# Mutating a nanobody against myotubularin related protein 7

The surface our nanobody covers on myotubularin related protein 7 is a patch of short strands and the loops that join them, where greasy side chains lie among positively charged ones. All the structures here are computer models, so every effect on binding is a prediction and not a measurement.

The target sequence: MEHIRTPKVENVRLVDRVSPKKAALGTLYLTATHVIFVENSPDTRKETWILHSQISTIEKQATTATGCPLLIRCKNFQIIQLIIPQERDCHDVYISLIRLARPGS

The starting nanobody: QVQLQESGGGLVQPGGSLRLSCAASGSTSSIGAMGWYRQAPGKQRELVAAIYLDGLTNYADSVKGRFTISRDNAKNTVYLQMNSLKPEDTAVYYCTAKDEYTLESYWGQGTQVTVSS

Predicted starting complex, target first:
Amino acid sequence: MEHIRTPKVENVRLVDRVSPKKAALGTLYLTATHVIFVENSPDTRKETWILHSQISTIEKQATTATGCPLLIRCKNFQIIQLIIPQERDCHDVYISLIRLARPGS
Amino acid sequence: QVQLQESGGGLVQPGGSLRLSCAASGSTSSIGAMGWYRQAPGKQRELVAAIYLDGLTNYADSVKGRFTISRDNAKNTVYLQMNSLKPEDTAVYYCTAKDEYTLESYWGQGTQVTVSS
């Protein structure tokens, strides 16, 4: 699919903004319908699934030494921040999400 | 447990304003976010606005620019300032809160907002 430039990104940190002091390390997957984050925890393998149509806005923030932050606001009671290690991967994910989610701005 | 009490609803003409308040009581020290949902007759419940501990906010597209959420941390109270009200804003407005550790959601009983000439 031309809309998905990078279907899998490893070593992504996910922060649910309800719990901003916790970050989960895992792998990000982009599908035609969902953003999927799978934690690297050997005990639980917790998954976070976000339907593209539930995304309201996506904001790419300035890259720092710890990575490139993407802030995702959903149409429900959820704000998720992804910290992607490589700027190129961050850009590819951002472009893919803008096209797949079609956020209202 | 957390208890949420809404107030400030009522009847208002189109173009008018209302300010909703939601006071949280009980085990409030771990609330990570508070906000408002609304439900009109025959429609699904939808997010209106939310505010997080770090000051981030989230708004439905239909209310952006007209509604403003704010939080008084000292009183564990959130406010929804609703300006330029339209008939389509008519709904029961529910306060909600989410625990930052357990992610458990709490809900108020709702307050009616009616926008009619």

Numbering runs straight along each chain, with no antibody scheme. At the outset, target Phe77 sits among binder side chains from the framework and all three CDR loops. CDR2 lies against target Arg17, Arg73 and Ile79, while CDR3 covers target Val18 and Ser19. Each mutant alters the binder and is compared with the running best, initially this starting design.

1. We begin with Leu56→Val in CDR2, where the leucine rests against target Arg17, Leu71 and Ile79. The result is a large predicted loss, and the starting design stays. The mutant has no reliable docked structure. Valine is also hydrophobic, but it is shorter and branches next to the backbone, so it may fail to reach across this patch.

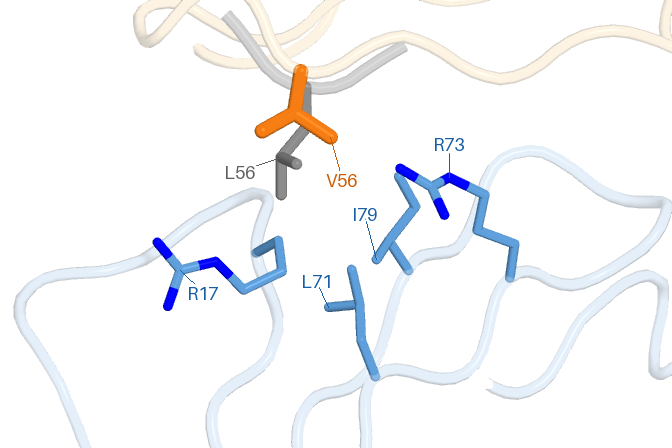
Leu56→Val laid onto the earlier pose beside target Arg17, Leu71, Arg73 and Ile79, with the old side chain gray, the new one orange and target residues blue. Only one of the repeated predictions is pictured each time, with dashes for its possible hydrogen bonds; the description keeps to bonds found in a majority of the models.

2. Next is Asp99→Gln in CDR3, at a residue that only grazes target Val18. This mutant ranks higher and becomes the running best. The glutamine is just as peripheral, but its neighbors shift. Binder Tyr101 now leans on target Ser19 and makes a backbone hydrogen bond to it, while binder Glu100 gives up its own bond there and its packing on target Val18. Binder Asn58 also gains a hydrogen bond to the backbone of target Asn76. The benefit is probably indirect, through the way CDR3 settles.

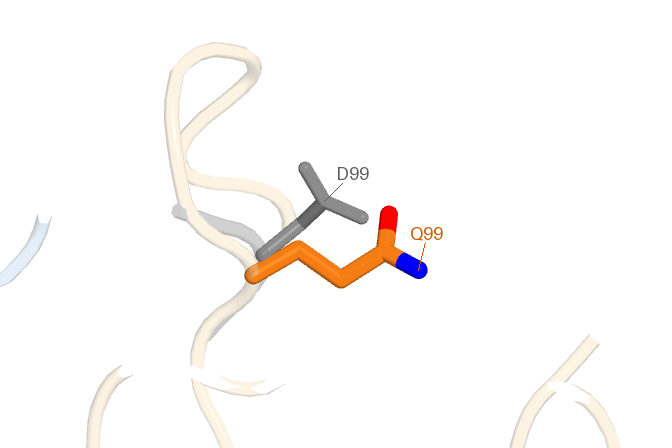
Asp99→Gln, with no target residue near enough to draw.

3. Glu100→Met changes the next residue along, which now just brushes target Val18, Ser19 and Pro20. The ranking is essentially unchanged, so we keep glutamate. Methionine skims target Val18 and Ser19, apparently too lightly for the swap from charged to greasy to matter.

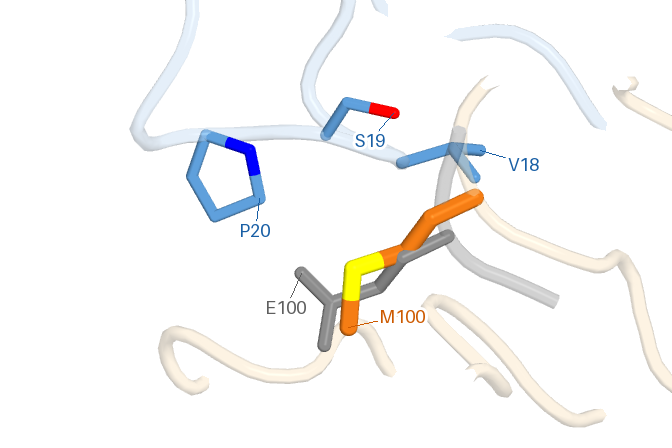
Glu100→Met near target Val18, Ser19 and Pro20.

4. Asp54→Glu lengthens the CDR2 side chain that forms a salt bridge with target Arg17. It is computed to be favorable, and we carry it forward. The bridge survives, and binder Ala33, Tyr52 and Leu53 gain packing on target Val18, Phe77 and Pro20, respectively. Meanwhile binder Tyr52 leaves target Arg17, and binder Leu56 leaves target Leu71. The extra methylene may let the charges stay paired while the loop finds a better seat.

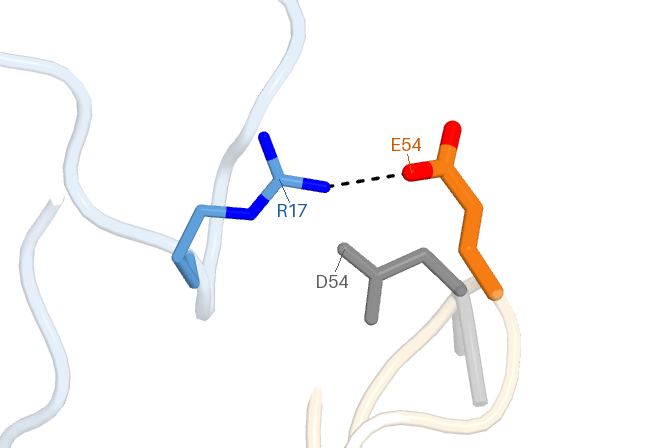
Asp54→Glu beside target Arg17.

5. With Thr96→Ser we remove a methyl group at the base of CDR3, where threonine touches target Phe77. Here we get a predicted gain, and serine joins the running best. It touches the same ring, so the contacts alone offer no explanation. Perhaps the smaller side chain gives the ring a little more room.

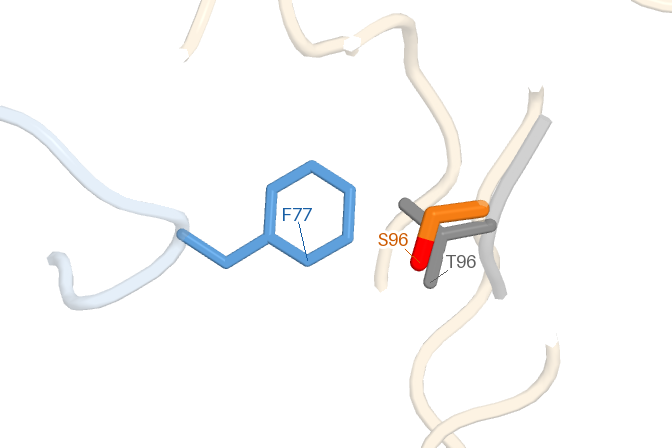
Thr96→Ser beside target Phe77.

6. Thr57→Leu alters a CDR2 residue whose backbone hydrogen-bonds to target Arg73. The mutant ranks about level with the running best, and threonine stays. Leucine makes the same bond, which is reasonable for an interaction that uses the binder's main chain.

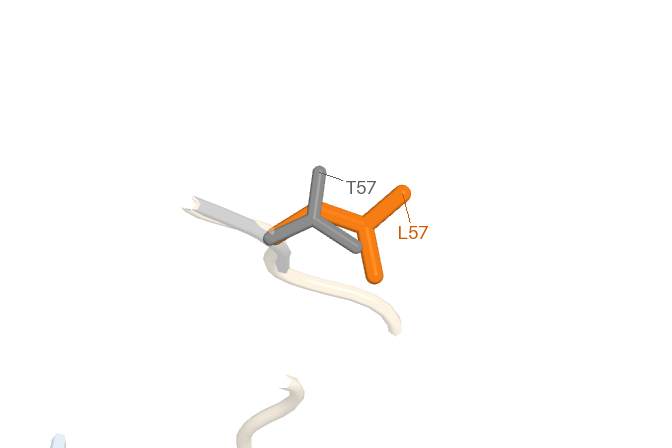
Thr57→Leu, with no target residue within drawing range.

7. Now consider Asn58→Glu. This CDR2 asparagine lies against target Arg73 and hydrogen-bonds to the backbone of target Cys74. The mutation is computed to be strongly unfavorable and is dropped. An acid near arginine might look attractive, yet the complex can no longer be modeled with confidence. Glutamate is longer and lacks the amide's hydrogen-bond donor, so it probably cannot make the same fit to the target backbone.

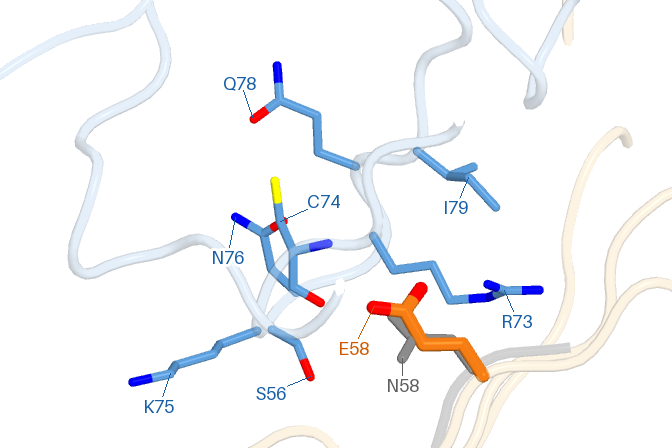
Asn58→Glu laid onto the earlier pose, near target Arg73, Cys74, Lys75 and Asn76.

8. Lys98→Met replaces a CDR3 lysine that lies across target Val18 and Phe77. This one ranks far lower, and lysine remains. No dependable pose emerges, although methionine ought to suit those hydrophobic partners. The packing doesn't account for the result; the lysine's charged tip may help organize the loop.

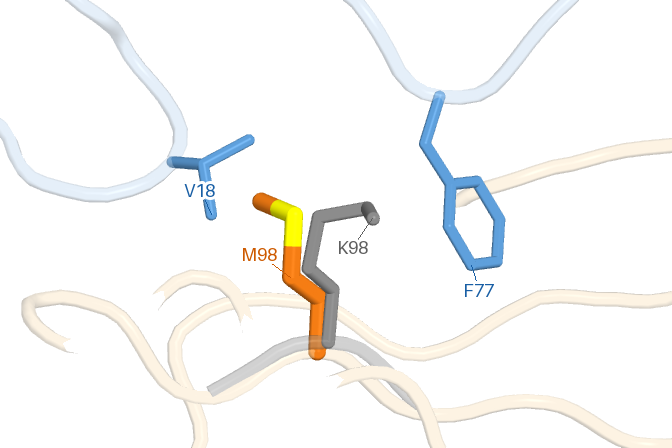
Lys98→Met laid onto the earlier pose, beside target Val18 and Phe77.

9. Asn58→Leu returns to the asparagine that meets target Arg73 and the backbone of target Cys74. The predicted loss is large, so asparagine stays. The binder's placement becomes uncertain. Leucine is roughly the right size but has no polar tip, and together with the glutamate result this suggests that the amide itself matters.

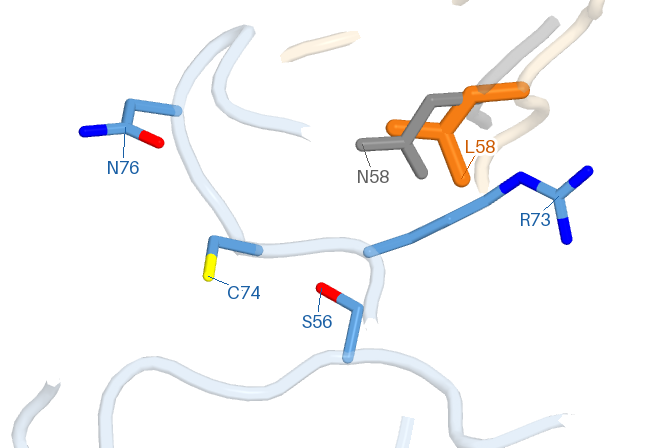
Asn58→Leu near target Ser56, Arg73, Cys74 and Asn76.

10. Thr57→Ala shortens the residue whose main chain bonds to target Arg73. The mutant ranks much lower and is set aside. It yields no trustworthy complex, which the contact cannot explain, since alanine has the same backbone. Because leucine is tolerated, one possibility is that this stretch of CDR2 needs a side chain of some bulk to hold its shape.

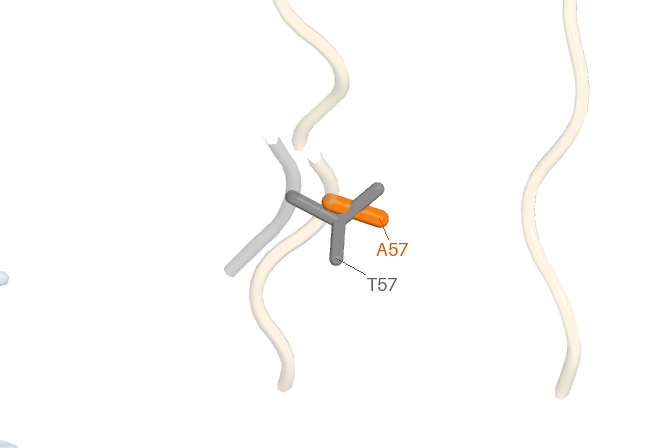
Thr57→Ala laid onto the earlier pose, with no target residue close enough to show.

11. Ala50→Tyr puts an aromatic ring at the start of CDR2, where alanine's methyl group meets target Phe77. It is computed to be highly unfavorable, and we keep alanine. The model finds no convincing way to dock the mutant. Most likely the tyrosine fills the space that the target's ring occupies.

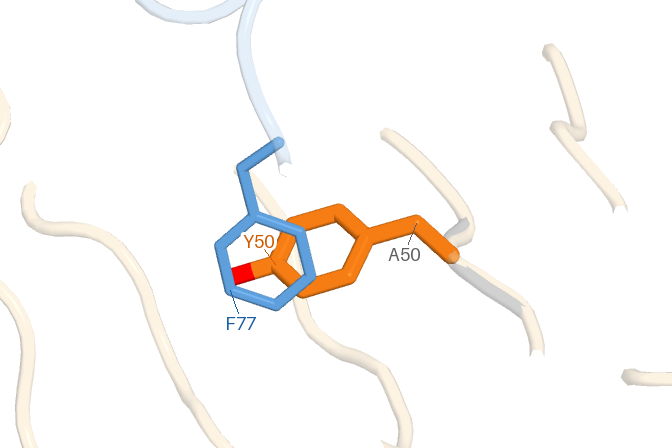
Ala50→Tyr laid onto the earlier pose, beside target Phe77.

12. Glu54→Ile exchanges the salt-bridge partner of target Arg17 for a branched hydrocarbon. A steep predicted loss follows, and glutamate is retained. The binding geometry is left unresolved. Both acids pair with the arginine and isoleucine cannot, which points to the charge as the useful feature.

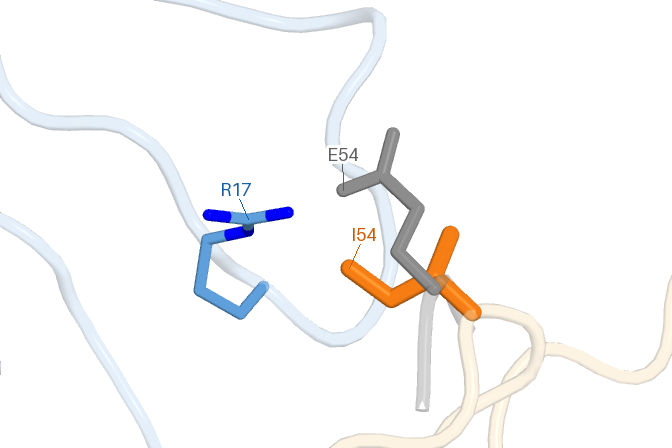
Glu54→Ile laid onto the earlier pose, beside target Arg17.

13. Tyr52→Thr acts on a CDR2 residue that by now touches target Val18, Phe77 and Ile79 and hydrogen-bonds to the Phe77 backbone. This mutant ranks far below the running best and is discarded. We have no firm pose for it. Threonine keeps a hydroxyl, but is presumably too short to span those hydrophobic residues or reach the backbone.

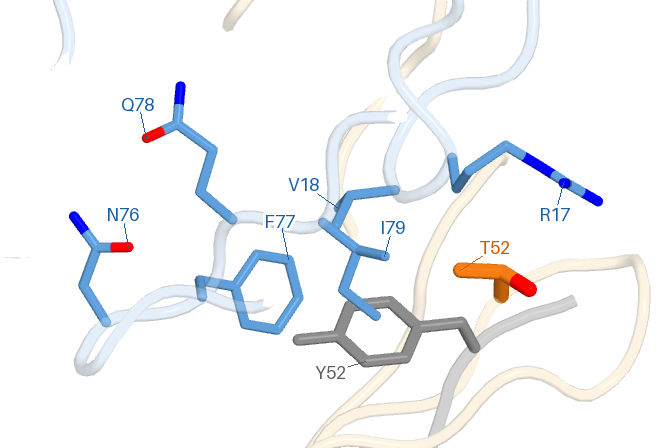
Tyr52→Thr near target Arg17, Val18, Phe77 and Ile79.

14. Leu56→Gln revisits the leucine, which in the running best lies on target Arg17 and Ile79. The change is computed to be very unfavorable, so leucine stays. The docking is unreliable. Glutamine has the reach that valine lacks, but its polar amide is probably a poor match for the target's isoleucine and the hydrocarbon stem of its arginine.

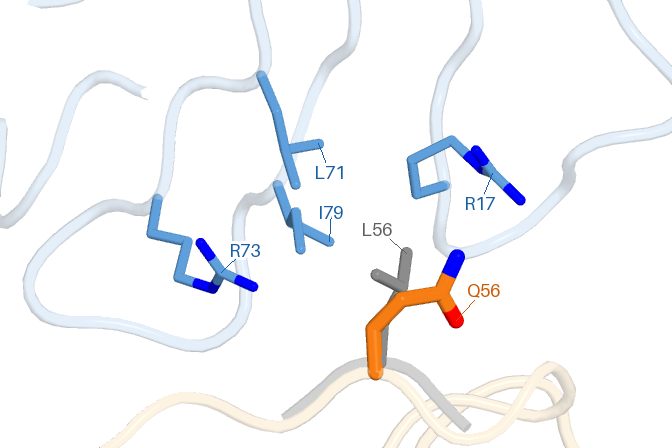
Leu56→Gln laid onto the earlier pose, near target Arg17, Leu71, Arg73 and Ile79.

15. Leu103→Ala trims a CDR3 side chain that rests on target Val18. We see no real predicted gain or loss, and the running best keeps its leucine. Alanine makes no lasting contact with the target, so this packing seems dispensable, perhaps because binder Ala33, Tyr52 and Lys98 also cover that valine.

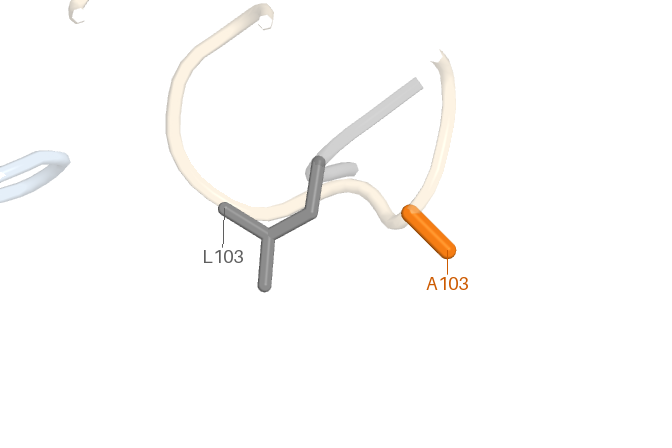
Leu103→Ala with the earlier binder laid onto the new pose and no target residue near enough to draw.

16. Glu54→Trp brings a large ring to the position that pairs with target Arg17. It ranks much lower, and glutamate holds its place. No well-defined complex is predicted. Tryptophan can stack against arginine in principle, but here, as with isoleucine, an uncharged side chain seems no substitute for the salt bridge.

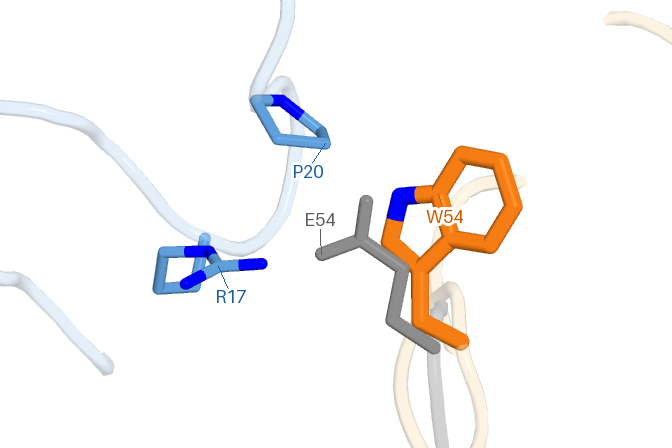
Glu54→Trp laid onto the earlier pose, near target Arg17 and Pro20.

17. Leu56→Phe offers target Arg17 and Ile79 an aromatic ring where they now meet leucine. The predicted loss is severe, and the mutation is not kept. The mutant lacks a credible docked arrangement. With the smaller valine and the polar glutamine also losing, the site appears to select for leucine's shape as well as its greasiness.

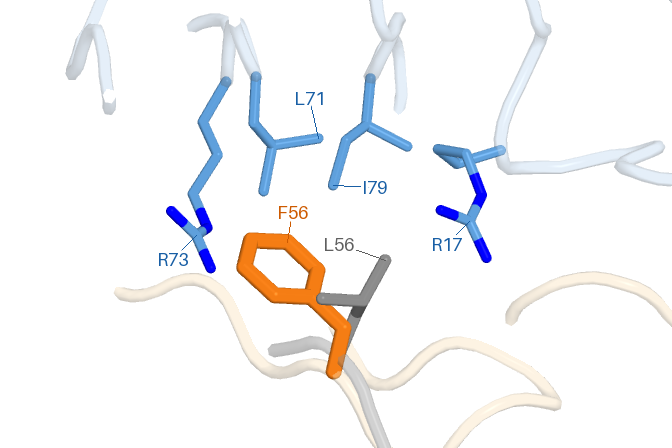
Leu56→Phe laid onto the earlier pose, near target Arg17, Leu71, Arg73 and Ile79.

18. Gly35→Leu adds a side chain at the end of CDR1, where glycine makes only glancing contact with target Phe77. This is computed to be strongly unfavorable, so glycine remains. The binder cannot be placed with any certainty. The glycine probably contributes empty space, and a leucine would crowd the target's ring or the binder residues around it.

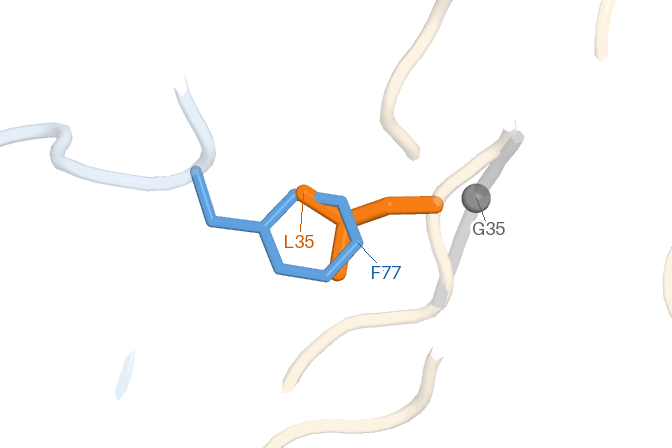
Gly35→Leu laid onto the earlier pose, beside target Phe77.

The best design overall is Asp54→Glu/Thr96→Ser/Asp99→Gln. It ranks far higher than the start, and its interface is predicted with confidence.

Its sequence: QVQLQESGGGLVQPGGSLRLSCAASGSTSSIGAMGWYRQAPGKQRELVAAIYLEGLTNYADSVKGRFTISRDNAKNTVYLQMNSLKPEDTAVYYCSAKQEYTLESYWGQGTQVTVSS

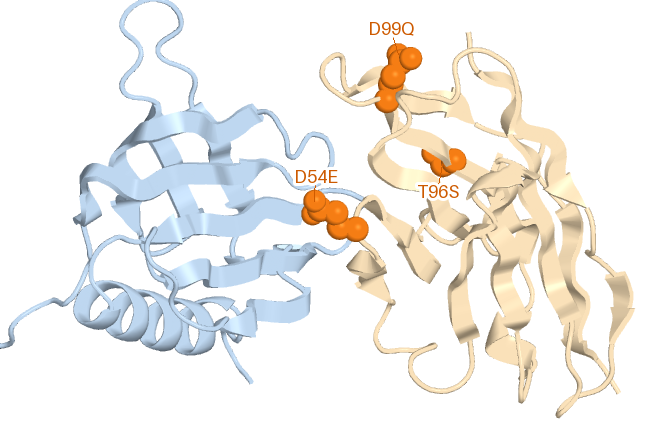
The whole final complex, with the target pale blue, the binder pale orange and the side chains that differ from the start as orange spheres.

So what does this target want from a binder? Above all, the predictions favor a pocket with room for target Phe77. Small binder residues line it, namely Gly35, Ala50 and Ser96, and bulk at 35 or 50 is to be avoided. Binder Tyr52 and Lys98 span target Phe77 and Val18, and neither tolerates the replacement tried. Binder Ala33, Tyr37 and Leu47 complete the pocket, though they are untested.

Along CDR2, the predictions favor an acid at 54 for target Arg17, glutamate over aspartate, and disfavor hydrophobic substitutes. They favor leucine at 56 against target Ile79, threonine or leucine over alanine at 57, and asparagine at 58 for the backbone of target Cys74. At the CDR3 edge, glutamine is preferred to aspartate at 99, probably for its effect on the loop, while binder positions 100 and 103 appear to leave room for variation.